The binder covered a surface made mostly of β-strands on a Streptomyces glyoxalase-like domain-containing protein, where hydrophobic side chains lay among acidic ones and loops formed the rim.

Target sequence: MDISDDGPELAPEWRDAGHNVCGILRGHGVSAVAELFVRAGWRSDSSSWEGYEVQTRWCRVELDPLDRAETLLNGVVDPGRLDVLASLLSRFGVGFVLELYDESGGLLREVTG

Starting nanobody: EVQLVESGGGLVQAGESLRLSCAASGSNFIFFTMGWYRQPPGKQREGVAAIFRRRTTAYAESVKGRFAISKANAKNTVYLQMNSLRPEDTAVYYCKVNFGFDSYWGQGTQVTVSS

Modelled complex:
Amino acid sequence: MDISDDGPELAPEWRDAGHNVCGILRGHGVSAVAELFVRAGWRSDSSSWEGYEVQTRWCRVELDPLDRAETLLNGVVDPGRLDVLASLLSRFGVGFVLELYDESGGLLREVTG
Amino acid sequence: EVQLVESGGGLVQAGESLRLSCAASGSNFIFFTMGWYRQPPGKQREGVAAIFRRRTTAYAESVKGRFAISKANAKNTVYLQMNSLRPEDTAVYYCKVNFGFDSYWGQGTQVTVSS
């Protein structure tokens, strides 16, 4: 199933930032997770690796399938909005572990739900 | 440029073990997530295992308890220990890493498990 939808793109101030967030999403497969992001108003594009790229103005992440019920997340997030992302995942009913890193690779925050 | 070299594949009997390695090269390389994927004959690629920089791990249900992912940061190497191998584990195994703005794939190493 290919989940694609138009939506906002990552704001210019984050487009040159390296990846600073990674995580594991549990309870749903990758297509279901992408659909939940689309329902929340995010842009979604399918990838050549059976995954999706979802984005909004402050976050752009790749969603990679691990199995039927687990999805890997990697990308860039406005560090000040990590709690907004975590709240959204909670509203999706998705279990998660998110790790936020600084530019030198130091762990800034770990958030679970 | 990141280059990934997988090794350790081969032909084994059901019930035996193999250890795959994926060595990453390139200056200023930082791993956030590394993982193993596999493509069984005539099927699409599927996830096997992933490991985060803080060593949190995740596994596909079909391999839990049999496979173990680990890494050696000083060697920029991720490993997949595959125990109790079954014929359905037969596949080309690919290493994947995520860093910077991109993800990178290795060339693959064949694992064949005969009954």

All structures and effects on binding were computed, not measured. Numbering is sequential along each chain and follows no antibody scheme.

At the start, the binder's CDR2 lay across target Ile24, Leu72 and Glu99, CDR1 reached Asn74 and Tyr101, and CDR3 formed a salt bridge with Asp64. This design served as the first lead.

## Variant 1

With Ala50→His in CDR2 and Ser103→Gly in CDR3, predicted binding was weaker than for the current lead. Binder Ala50 had rested against target Leu72, while Ser103 only grazed target Glu62. The variant could not be placed reliably. Crowding by the larger histidine was plausible, but neither mutation was tested alone.

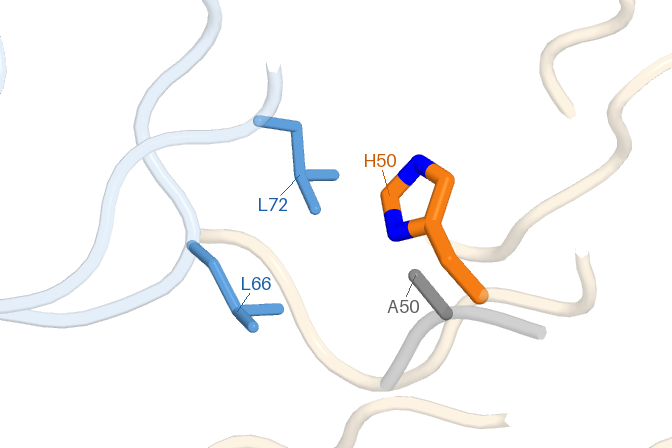
Ala50→His near target Leu66 and Leu72, with the old side chain gray, the new one orange and target residues blue. In every panel, a dashed line is a polar contact in that particular model; the discussion ignores those that don't recur across predictions.

## Variant 2

The combination of Phe52→His in CDR2 and Ser103→Arg was predicted to leave binding about unchanged, and the lead stayed. Binder His52 kept most of phenylalanine's contacts, losing target Leu72 but hydrogen bonding to the Gly23 backbone. Binder Arg103 formed salt bridges with target Glu62 and Asp64. The pose shifted, however, and hydrogen bonds to target His19 and Glu50 disappeared, so gains and losses may have cancelled.

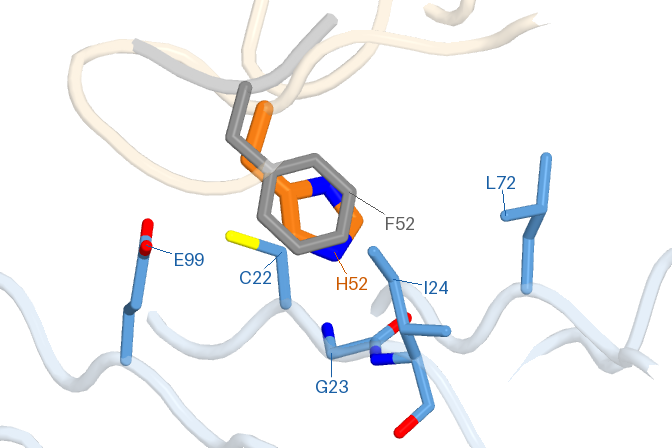
Phe52→His among target Cys22, Gly23, Ile24, Leu72 and Glu99.

## Variant 3

With Thr33→Ser in CDR1 and Lys96→His and Ser103→Asn in CDR3, computed affinity fell sharply. Binder Thr33 had hydrogen bonded to target Asn74, and Lys96 had paired with target Asp64. No trustworthy pose emerged. Histidine is shorter than lysine and mostly uncharged, making a lost salt bridge a reasonable but unproven suspect.

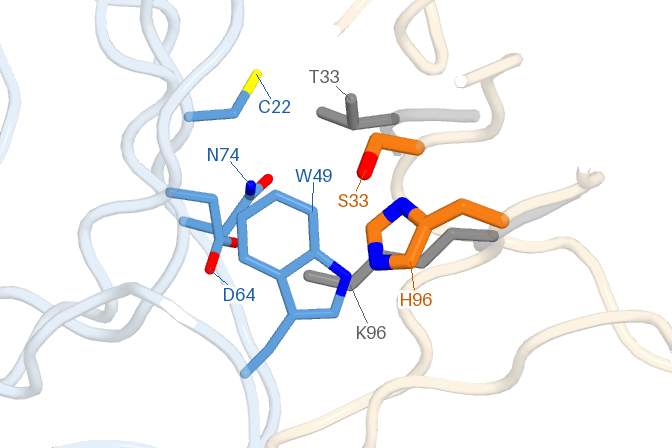
Thr33→Ser and Lys96→His with target Cys22, Trp49, Asp64 and Asn74.

## Variant 4

The predicted effect of Ala50→Glu on affinity was strongly detrimental. Alanine's methyl group had met the hydrophobic side chain of target Leu72. The new arrangement was uncertain, but this site probably offered little room for a longer side chain and little compensation for burying a charge.

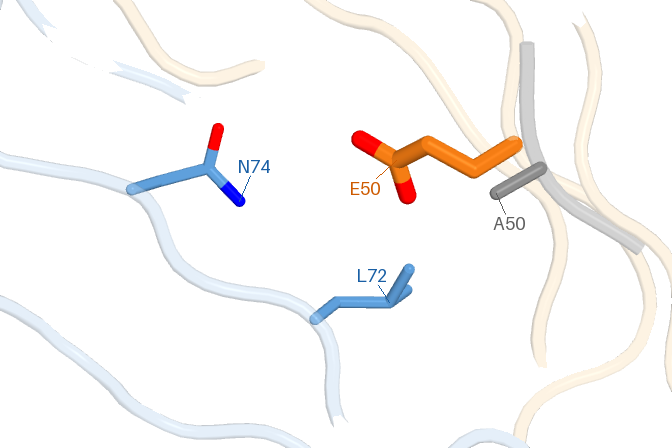
Ala50→Glu beside target Leu72 and Asn74.

## Variant 5

For Ala50→Glu together with Arg53→Lys, the prediction was, in short, far worse. In CDR2, Arg53 had touched target Tyr101 and hydrogen bonded to the Gly105 backbone. No dependable complex was obtained. Because the glutamate alone had been so damaging, little could be learned about the lysine.

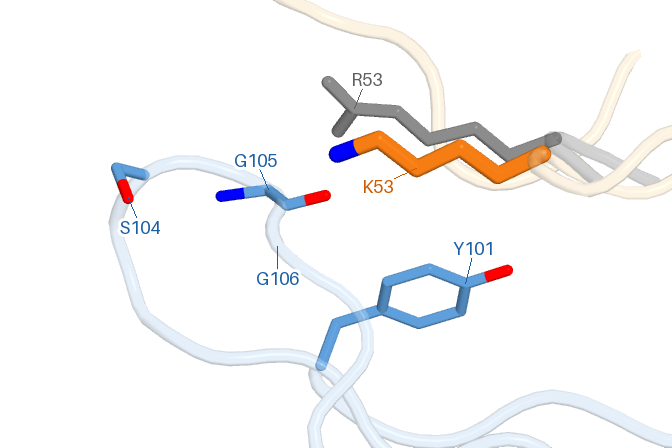
Arg53→Lys near target Tyr101, Ser104 and Gly105.

## Variant 6

Phe32→His in CDR1 was examined next, and modelled binding was essentially unaffected. The phenylalanine had leaned on target Tyr101, whereas histidine found no lasting partner. That aromatic contact therefore seemed dispensable in this background. The mutation was not kept.

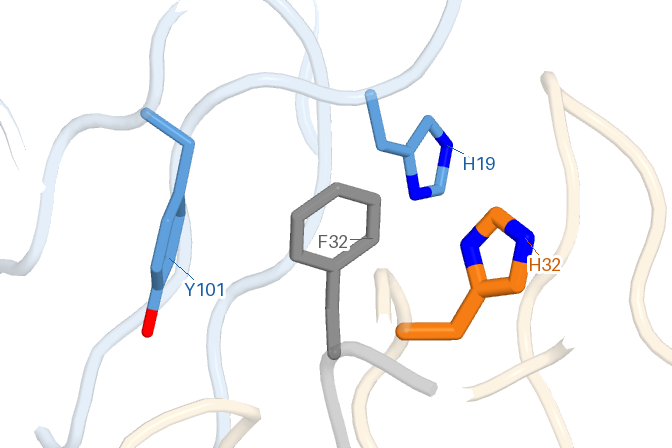
Phe32→His with target His19 and Tyr101.

## Variant 7

With Phe52→Lys, Arg53→Ile and Thr56→Ser in CDR2, predicted binding was far weaker than for the current lead. Binder Phe52 had covered target Cys22, Gly23, Ile24 and Leu72, while Thr56 hardly reached the target. Placing a charge on that nonpolar patch may have been costly, but the pose was unreliable and the three effects could not be separated.

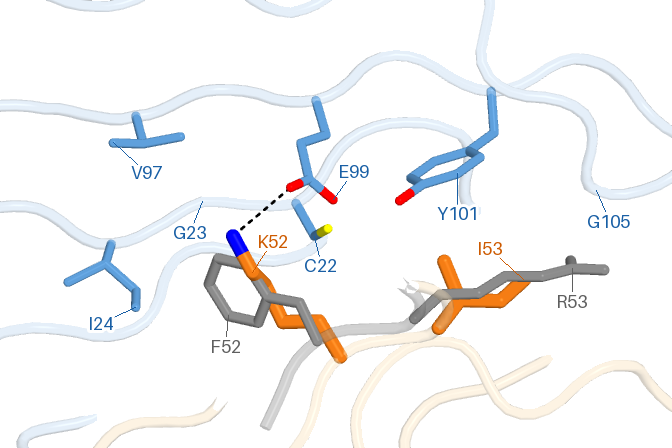
Phe52→Lys and Arg53→Ile near target Cys22, Ile24, Glu99 and Tyr101.

## Variant 8

Arg54→Thr in CDR2 and Ser103→Lys were together expected to improve binding greatly, and this variant became the current lead. Binder Thr54 retained arginine's contacts with target Glu99 and Leu107, adding a hydrogen bond to Glu99 and a contact with Tyr101. Binder Lys103 reached target Ser48 and formed a salt bridge with Glu62, which serine had scarcely met. Each mutation gave a target carboxylate a polar partner, so either or both could have produced the gain.

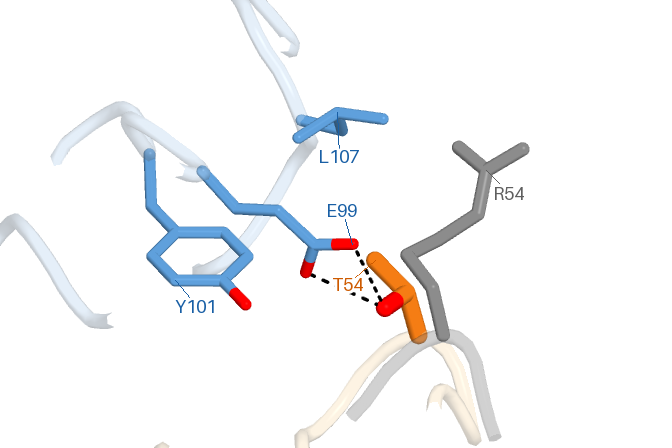
Arg54→Thr beside target Glu99, Tyr101 and Leu107.

## Variant 9

With Gly100→Pro in CDR3, computed affinity fell below that of the new lead. Proline settled against target His19, which glycine had only brushed. Elsewhere, binder Phe32 lost target Tyr101 and Gly105, and binder Arg53 lost its hydrogen bond to Gly105. Proline's restricted backbone may have disturbed the fit beyond its own loop.

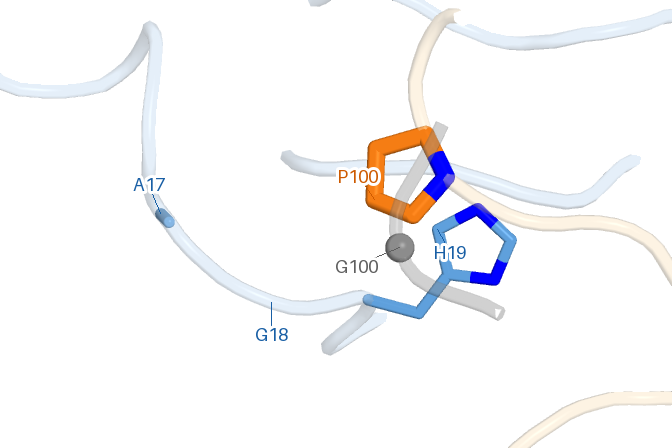
Gly100→Pro near target Ala17, Gly18 and His19.

## Variant 10

The expected effect of Phe101→Glu and Lys103→Glu, both in CDR3, was detrimental. Binder Glu101 exchanged phenylalanine's packing against target Arg60 and Val76 for a salt bridge with Arg60. Binder Glu103 lost the bridge to target Glu62 and brought a negative charge close to Asp64. That reversal plausibly outweighed the new ion pair, though it was not isolated.

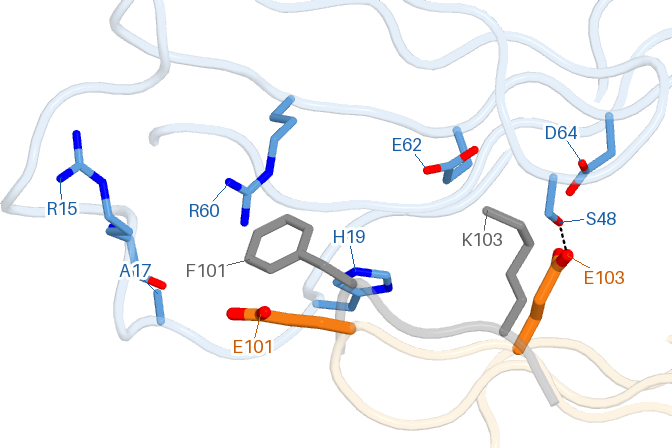
Phe101→Glu and Lys103→Glu with target Arg60, Glu62 and Asp64.

## Variant 11

For Ala58→Ile in CDR2 with Gly100→Leu, the computed verdict was much worse. Binder Ile58 kept target Ile24 and added Leu66, and binder Leu100 made a backbone hydrogen bond with target His19. Meanwhile, binder Thr56 lost its hydrogen bond to target Glu99, and Phe32 left target Gly105. Extra bulk may have unsettled the interface, but the contacts did not explain so large a drop.

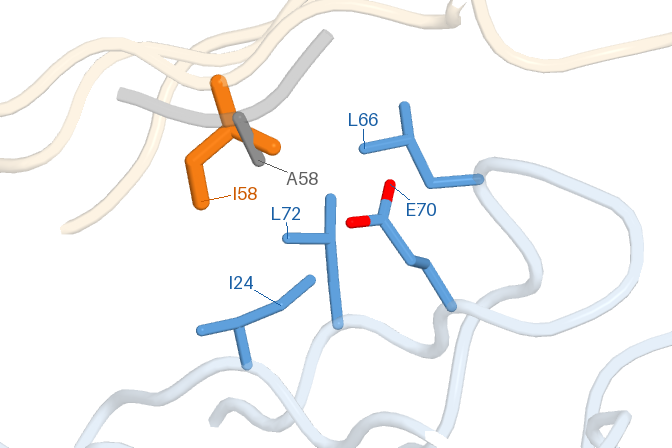
Ala58→Ile among target Ile24, Leu66, Glu70 and Leu72.

## Variant 12

When Ile30→Asn in CDR1 was examined, predicted binding was diminished. Isoleucine had lain against the target loop at Ser104 and Gly105. Asparagine held no steady contact, and nearby binder Phe32 also lost Gly105. A nonpolar side chain appeared to suit this edge better.

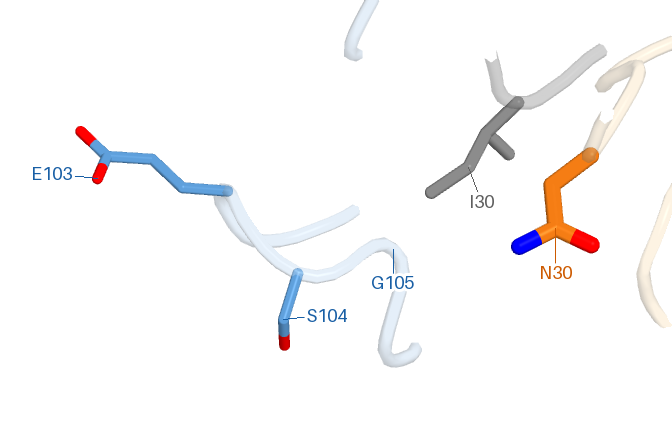
Ile30→Asn near target Glu103, Ser104 and Gly105.

## Variant 13

With Ala58→Val alone, modelled binding was weaker than for the current lead. Like isoleucine, valine touched target Leu66 as well as Ile24, and binder Phe32 again lost target Gly105. Both results suggested that a β-branched side chain fitted here less well than alanine, despite touching more of the target.

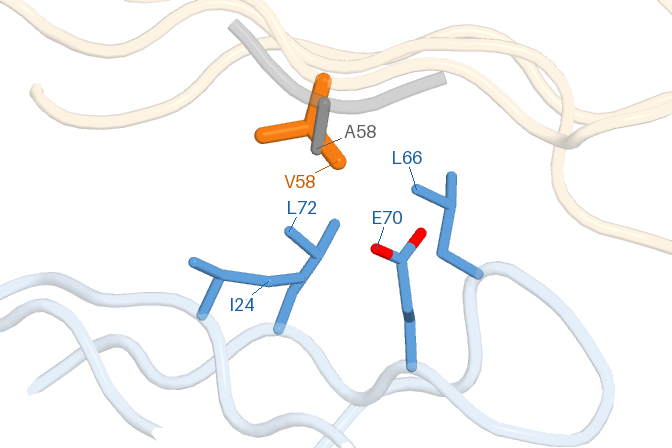
Ala58→Val among target Ile24, Leu66, Glu70 and Leu72.

## Variant 14

Phe101→Tyr was predicted to compromise binding. The binder's new tyrosine kept target Arg60 and Val76, added His19 and hydrogen bonded to the Ala17 backbone. Only the contact between binder Phe32 and target Gly105 was lost, and the contacts offered no clear explanation.

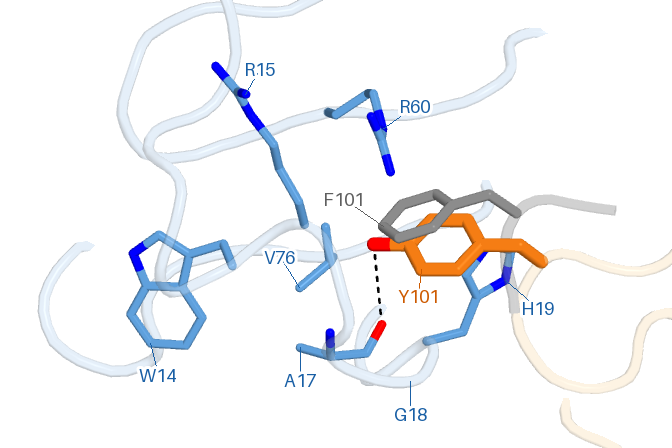
Binder Phe101→Tyr with target Ala17, His19, Arg60 and Val76.

## Variant 15

With Phe52→Leu and Arg53→Gly in CDR2 and Asp102→Gly in CDR3, computed affinity rose, and all three were carried forward. Binder Leu52 preserved hydrophobic cover over target Gly23 and Ile24. Binder Gly53 gave up arginine's hold on target Gly105 and hydrogen bonded through its backbone to Glu99. Binder Asp102 had lacked a stable partner, and its replacement just skimmed target His19. A closer CDR2 fit or less negative charge near an acidic surface could have helped, but no single mutation could be credited.

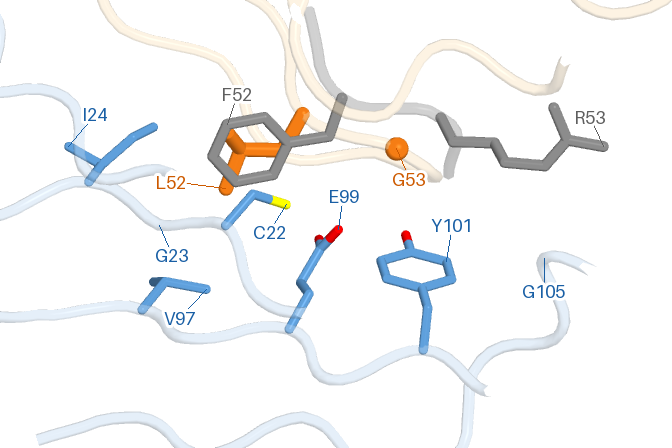
Phe52→Leu and Arg53→Gly near target Gly23, Ile24, Glu99 and Gly105.

## Variant 16

No appreciable effect on affinity was expected from Phe32→Ile, and the lead was retained. Isoleucine kept the ring's contacts with target Cys22 and Tyr101 but not Gly105. This cautioned against blaming the earlier setbacks on loss of the Gly105 contact alone.

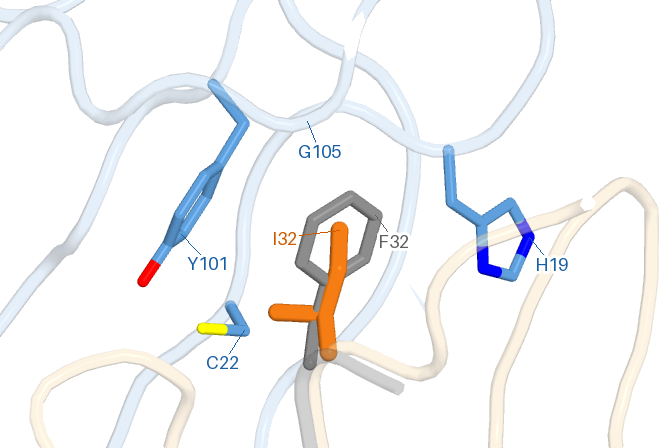
Phe32→Ile with target Cys22, Tyr101 and Gly105.

## Variant 17

The prediction for Asn98→Phe in CDR3 was, in a word, better, and the variant became the current lead. Asparagine had touched only target Asn74, whereas the ring spanned Asp64, Leu72 and Asn74. Broader cover of these strands, including the hydrophobic leucine, probably outweighed the loss of CDR3 contacts with target Ala17 and Gly18 and of a backbone hydrogen bond to His19.

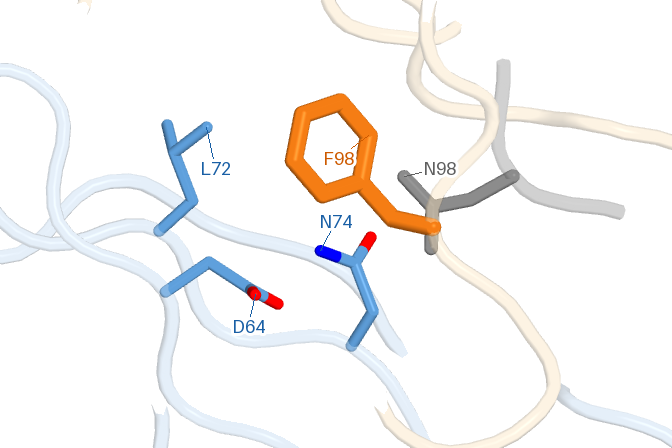
Asn98→Phe beside target Asp64, Leu72 and Asn74.

## Variant 18

Tyr59→Phe in CDR2 was examined, and predicted binding was about the same, so tyrosine stayed. Both rings made only glancing contact with target Leu66 and Asp67. Removing the hydroxyl ended a faint contact with target Glu70, which apparently contributed little.

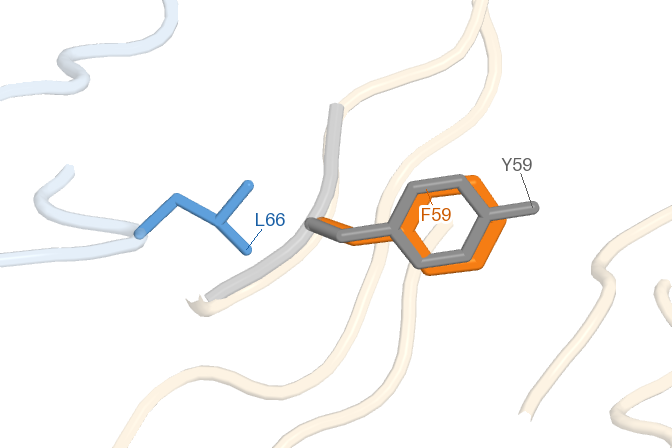
Tyr59→Phe near target Leu66.

## Variant 19

With Phe101→Ala in place, modelled binding roughly matched that of the current lead, which was kept. The binder's ring had by now moved against target Ser47, Glu53 and Glu62, with a backbone hydrogen bond to Glu62. Alanine lost these and merely grazed target His19. The ring's changing partners from lead to lead suggested that it was not a firm anchor.

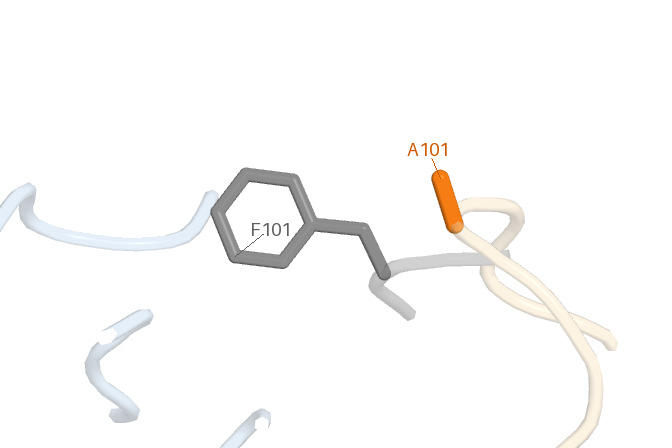
Phe101→Ala, with the old binder laid onto the new pose and no target residue close enough to draw.

## The resulting design

Variant 17 was the best overall, with predicted binding far better than at the start. It carried Phe52→Leu, Arg53→Gly, Arg54→Thr, Asn98→Phe, Asp102→Gly and Ser103→Lys.

Final sequence: EVQLVESGGGLVQAGESLRLSCAASGSNFIFFTMGWYRQPPGKQREGVAAILGTRTTAYAESVKGRFAISKANAKNTVYLQMNSLRPEDTAVYYCKVFFGFGKYWGQGTQVTVSS

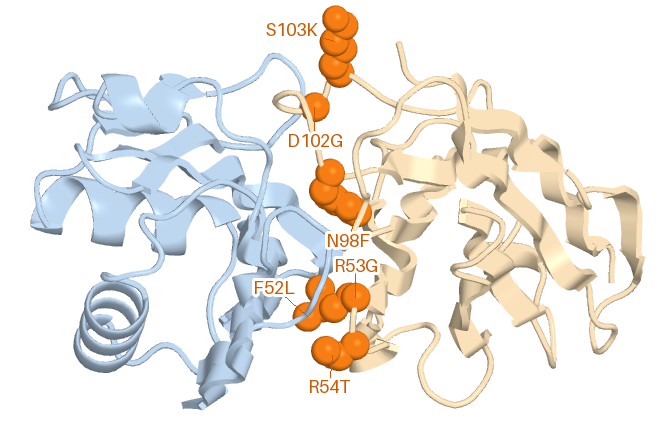
The final complex, with the target pale blue, the binder pale orange and side chains that differ from the start as orange spheres.

The predictions favored hydrophobic cover of the target's strands, with binder Phe98 over target Leu72 and Asn74 and a nonpolar residue at binder position 52 over target Gly23 and Ile24. Around these, they favored partners for the target's acids: Thr54 and the Gly53 backbone for Glu99, and lysines at 96 and 103, which paired with Asp64 and Glu62 in earlier leads. Of these preferences, only Phe98 was tested in isolation.

Binder positions 50 and 58 fared best as alanine, 100 as glycine and 30 as isoleucine. Positions 32 and 59 tolerated the changes tried, while 101 accepted alanine but, in an earlier lead, not tyrosine. The predictions argued against bulk at 50 and 58, proline at 100, charge on the hydrophobic patch, and acidic side chains facing target Glu62 and Asp64.